A tyrosine lay among methionines and other nonpolar side chains on the β-strands of the target, a bacterial VOC family protein, forming a largely hydrophobic site with charged residues around it. A 77-residue minibinder was varied against this site. Every structure described here was computed, and each effect on binding reflected a prediction of the interface rather than a measurement.

Target sequence: MLASDVCPTRIDDSTSERKSHVNDSATTSFQLGQIGQIAVPVADIDRAVAFYRDTLGMQFLFQAPPGLGFFDCSGVRLMLDAAETPPSEKYSSVIYYKVSDINSAFDELSKRGVSFEKQPHLIAKMPDHELWMAFFRDPDGNLLALMSEVQ

Starting binder: SEEERQDLLRQVADIMREYKEAQEANENDDEPKFVPFSLNKGGRTKTVELQLVIGSDEPARAARRMIQWQLLQLALN

The binder's second helix lay across the site, with Ala62 and Met66 against that tyrosine, the target's Tyr96, and with Trp69 and Leu72 against the target's Phe62 and Phe70. Its second strand formed backbone hydrogen bonds with the target's Ile123 and Lys125.

With Glu58 changed to Trp, near the start of the second helix, predicted binding rose. The glutamate had formed a salt bridge with the target's Arg137 and touched Leu143. The indole lay against both and also reached Ser92 and Val94, so broader packing probably made up for the lost charge pair. The substitution was carried forward.

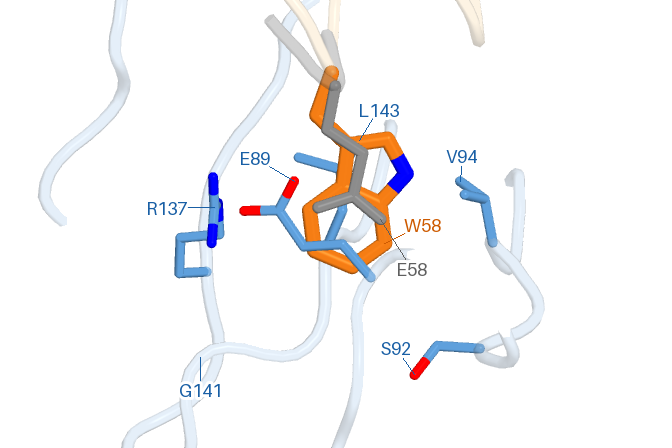
Glu58 to Trp, with the old side chain gray, the new one orange, and target residues including Ser92, Val94, Arg137 and Leu143 blue. The close-ups each come from a single predicted structure, whose polar contacts are dashed; a bond that most other predictions lack is treated as absent in the text.

The next design combined Trp58 to Glu, Pro59 to Glu and Arg65 to Leu, and computed binding improved over the best design so far. Glu58 recovered its salt bridge, while Glu59 kept the proline's contacts with the target's Phe135 and Leu143 despite the like charge of Glu117 nearby. Arg65 had only grazed the target in the preceding design, whereas Leu65 rested on the target's Met79 and Asp81, and the binder's Arg61 now paired with that aspartate. No substitution could be credited alone, and all three were kept.

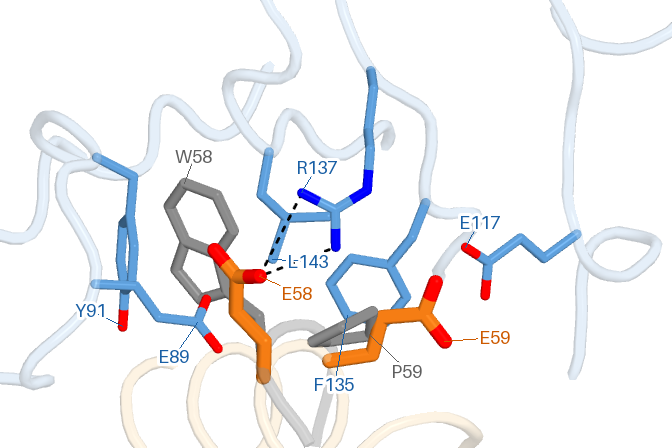
Trp58 to Glu and Pro59 to Glu near the target's Glu117, Phe135, Arg137 and Leu143, with the old binder laid onto the new pose.

Between the best design so far and a variant with Leu9 to Phe, Glu58 to Tyr and Gln68 to Met, the better predicted binder was the former. Tyr58 touched the target's Glu89 in place of Tyr91, Arg137 and Leu143. Phe9, in the first helix, lost the target's Pro65, and Met68 lost its Leu68 and Met79, so the cost may have been shared.

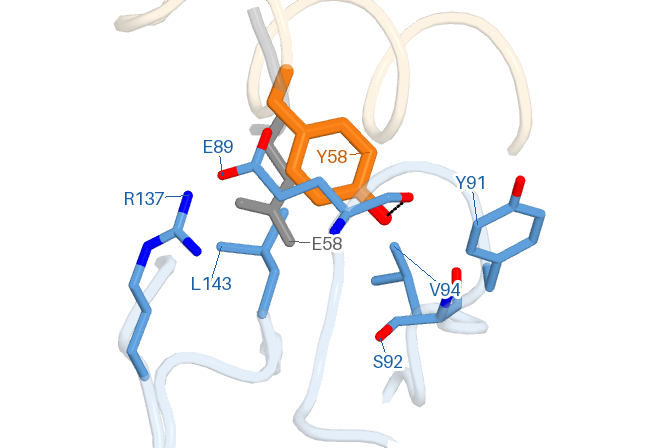
Glu58 to Tyr beside the target's Glu89, Tyr91, Arg137 and Leu143.

Phe34 to Leu with Val48 to Glu, one in each binder strand, was modelled as a strongly affinity-reducing change. The smaller Leu34 kept the target's Leu122 but no longer reached Lys125. Glu48 still met the target's Met126, but set a charge against a nonpolar side chain. Either could have caused the loss.

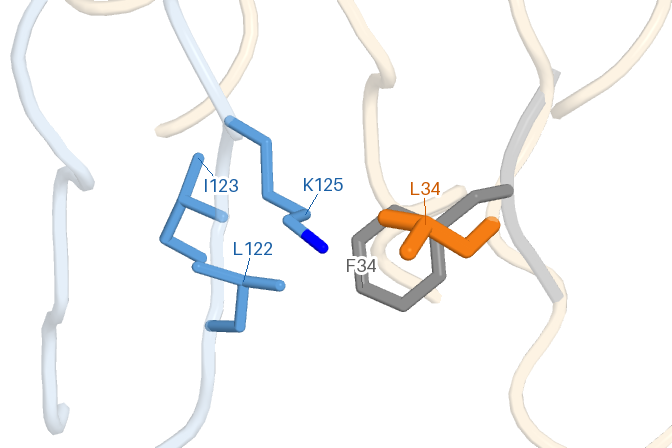
Phe34 to Leu beside the target's Leu122, Ile123 and Lys125.

The prediction for Glu49 to Ile, Ala62 to Met and Leu65 to Ile was greatly impaired binding. Ile49 retained the backbone hydrogen bond to the target's Lys125 but could not form the salt bridge. Ile65 lost contact with the target's Met79 and Asp81, and the binder shifted. Methionine may have been too large for the alanine's place against the target's Tyr96, and β-branched isoleucine generally suits a helix less than leucine does.

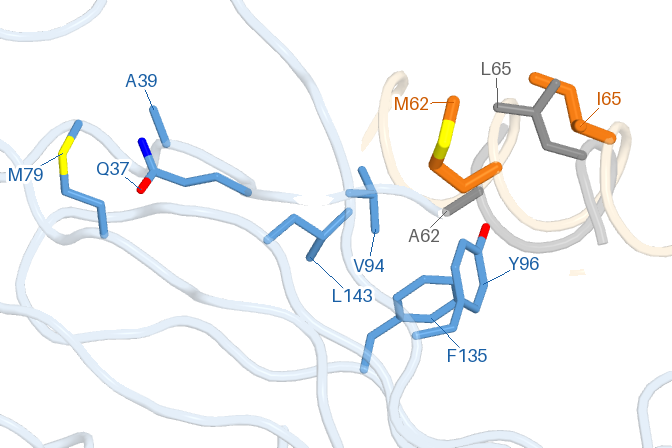
Ala62 to Met and Leu65 to Ile near the target's Met79, Val94, Tyr96 and Phe135.

When Glu58 to Asp was introduced alone, the computed verdict was essentially no change. The shorter acid gave up the target's Tyr91 but still paired with Arg137 and touched Leu143, suggesting that the extra reach was dispensable. Glu58 was retained.

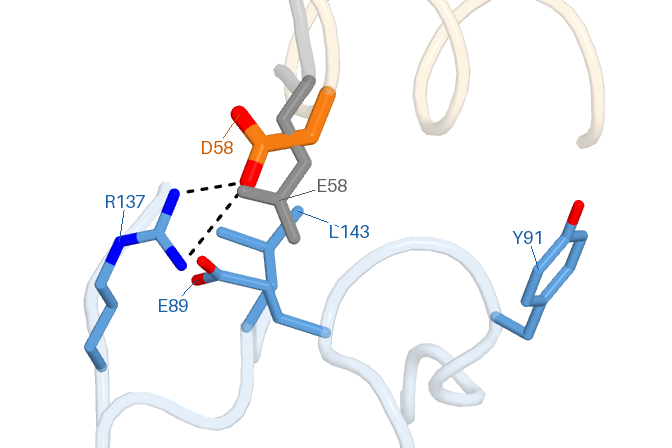
Glu58 to Asp beside the target's Tyr91, Arg137 and Leu143.

Given Glu49 to Trp and Gln70 to Ile, predicted binding dropped. Trp49 kept only the backbone hydrogen bond to the target's Lys125. Gln70, late in the second helix, had hydrogen-bonded to the target's His129 and Glu149, which an isoleucine side chain cannot do. Its packing against the target's Met126 and Leu131 apparently did not repay the combined losses.

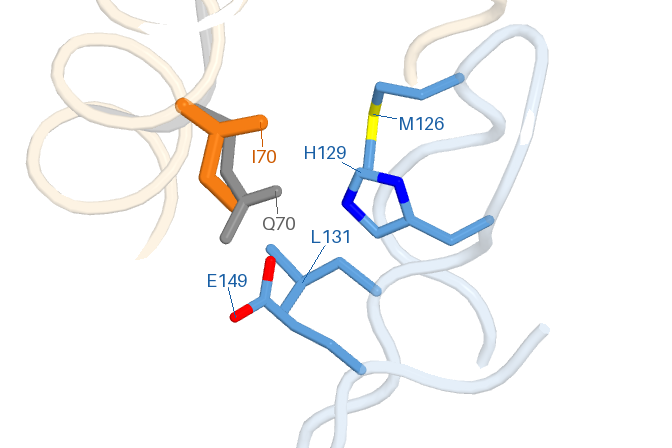
Gln70 to Ile among the target's Met126, His129, Leu131 and Glu149.

With Leu9 to Asp and Leu76 to Tyr, modelled binding held about steady, and neither was adopted. The leucines had touched the target's Pro65 and Phe62, respectively, and their replacements found no lasting partner. Salt bridges from the binder's Lys20 and Arg61 also disappeared. The contacts did not explain why these losses cost so little.

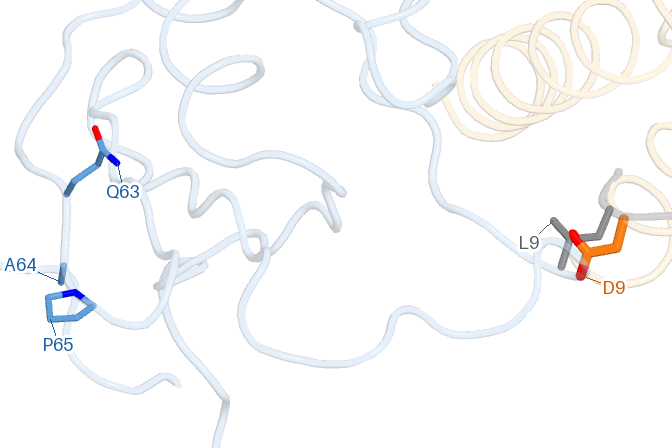
Leu9 to Asp near the target's Gln63, Ala64 and Pro65.

Set against a Glu58 to Pro variant, the best design so far was by far the better predicted binder. Proline made only glancing contact with the target's Glu89, Arg137 and Leu143, and the binder moved in the site. It supplied neither an acid's charge nor tryptophan's broad surface, and its constrained backbone may have added to the loss.

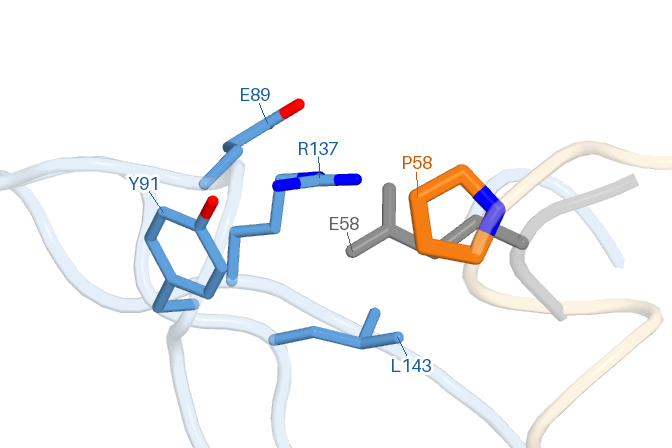
Glu58 to Pro near the target's Glu89, Tyr91, Arg137 and Leu143.

Together, Arg5 to Ile, Glu59 to Lys and Gln70 to Val sharply reduced computed affinity. Position 5 had little contact before or after. Lys59 turned the like-charge encounter with the target's Glu117 into a salt bridge but left Leu143, while Val70 lacked the glutamine's hydrogen bonds, and the binder shifted. An attractive new charge pair was evidently not enough to carry the combination.

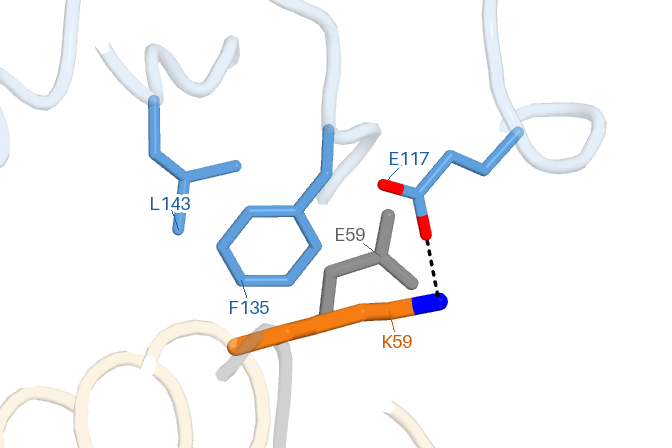
Glu59 to Lys beside the target's Glu117, Phe135 and Leu143.

For Ala63 to Tyr with Gln70 to Thr, the prediction was impaired binding. Where alanine had scarcely reached the target, Tyr63 lay against its His121, Ile123, Met133 and Phe135 and hydrogen-bonded to the histidine. Thr70, although polar, was probably too short to reach the target's His129 and Glu149. The binder's Gln51 also lost its hydrogen bond to the target's Leu122, so the added ring may have disturbed its neighbours.

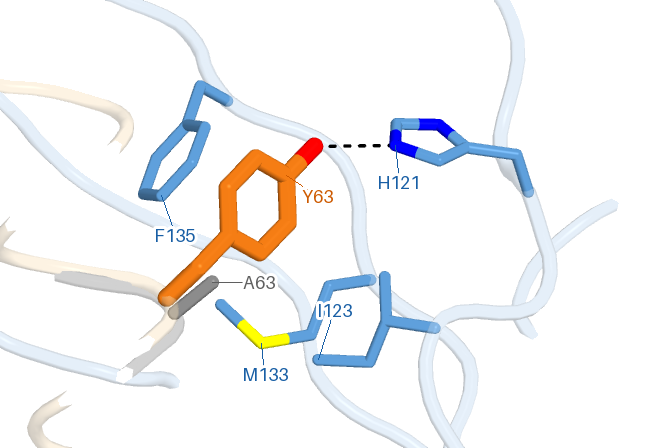
Ala63 to Tyr among the target's His121, Ile123, Met133 and Phe135.

When Leu9 to Phe, Ala13 to Ile and Glu59 to Leu were introduced, expected binding was about unchanged. Phe9 and Ile13 spread from the target's Pro65 onto Ala64 and Pro66, respectively. Leu59 removed the like charge near the target's Glu117 while keeping Phe135 and Leu143. These seemingly favorable contacts brought no net gain, and the substitutions were not kept.

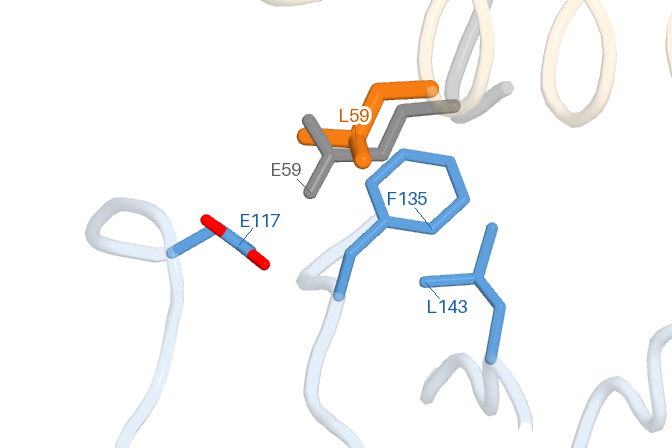
Glu59 to Leu beside the target's Glu117, Phe135 and Leu143.

With Glu58 to Tyr and Glu59 to Met, predicted binding fell steeply. Tyr58 exchanged the salt bridge with the target's Arg137 for packing on Glu89, Ser92 and Val94 and a hydrogen bond to the Ser92 backbone. Met59 made the same contacts as leucine had. Removing both acids together may have mattered, but tryptophan had done well at 58 with neither present, so the contacts left the size of the fall unexplained.

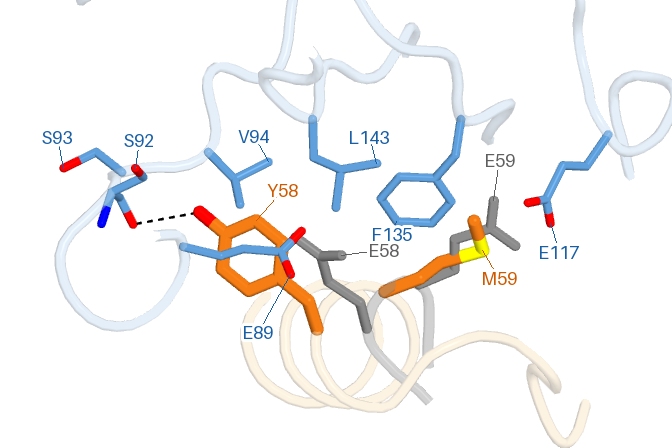
Glu58 to Tyr and Glu59 to Met near the target's Glu89, Ser92, Val94, Glu117 and Phe135.

Under Glu58 to His, Ala63 to Ser and Leu76 to Arg, computed binding deteriorated relative to the best design so far. His58 replaced the salt bridge with hydrogen bonds to the target's Glu89 and Arg137. Ser63 remained as marginal as alanine, and Arg76 lost the target's Phe62. Weaker charge pairing was a plausible cause, though it was not isolated.

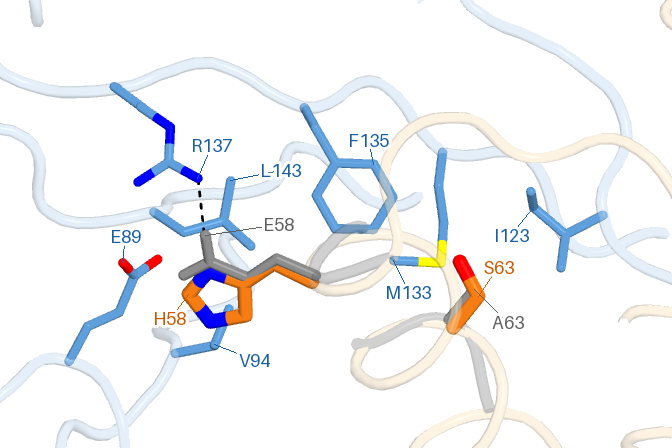
Glu58 to His and Ala63 to Ser near the target's Glu89, Ile123, Phe135 and Arg137.

Of the best design so far and a variant with Ala13 to Val and Glu58 to Asp, neither was clearly the better predicted binder, and the former stayed. Val13 lost the target's Pro65, while Asp58 kept only the salt bridge to the target's Arg137. This again suggested that either acid could serve.

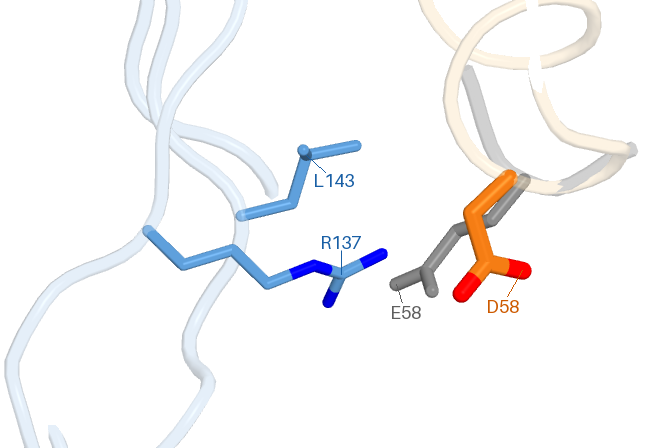
Glu58 to Asp beside the target's Arg137 and Leu143, with the old binder laid onto the new pose.

Lys20 to Arg with Ser38 to Thr was modelled as an affinity-enhancing change. Arg20, in the first helix, preserved the lysine's salt bridge with the target's Glu84, and position 38, in the first strand, had no stable target contact in either form. The binder's Arg64 and Leu65 gained packing against Glu84, and its Arg61 gained a hydrogen bond to the target's Thr85. A closer fit to this target loop may have explained the gain, though either substitution could have produced it. Both were kept.

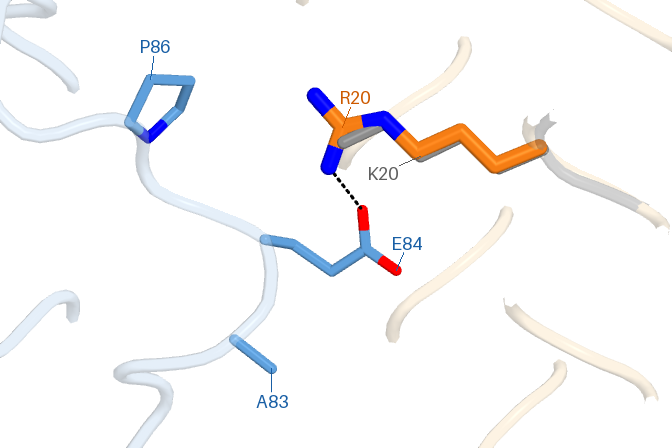
Lys20 to Arg beside the target's Ala83, Glu84 and Pro86.

That design was the best overall and was predicted to bind far better than the starting binder, with a confidently modelled interface. It carried Lys20 to Arg, Ser38 to Thr, Pro59 to Glu and Arg65 to Leu.

Final binder: SEEERQDLLRQVADIMREYREAQEANENDDEPKFVPFTLNKGGRTKTVELQLVIGSDEEARAARLMIQWQLLQLALN

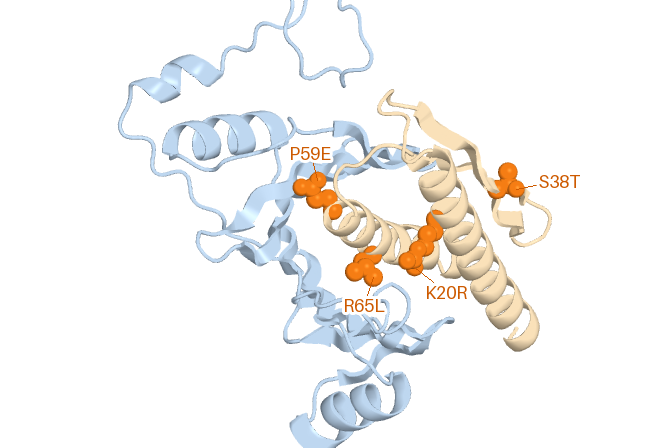
The whole final complex, with the target pale blue, the binder pale orange, and side chains that differ from the start as orange spheres.

The predictions favored a helix presenting a mostly nonpolar face to the target's strands: a small Ala62 against Tyr96, Leu65 on Met79, and Met66, Trp69 and Leu72, which packed broadly but were never varied. Alongside it, they favored a binder strand paired with the target's Ile123 and Lys125, supported by aromatic Phe34 and nonpolar Val48. The preferred polar partners were Gln70 for the target's His129 and Glu149, arginines at 20, 61 and 64 for its Asp81 and Glu84, and an acid at 58 for its Arg137, although tryptophan had served better there in the starting background. Binder positions 9, 13 and 76 appeared more tolerant, and 59 accepted glutamate or leucine.

The clearest thing to avoid was proline at 58. On the evidence of combined substitutions only, the predictions also disfavored tyrosine or histidine there, replacement of Gln70, added bulk at 62 or 63, β-branching at 65, and a smaller residue at 34 together with a charge at 48.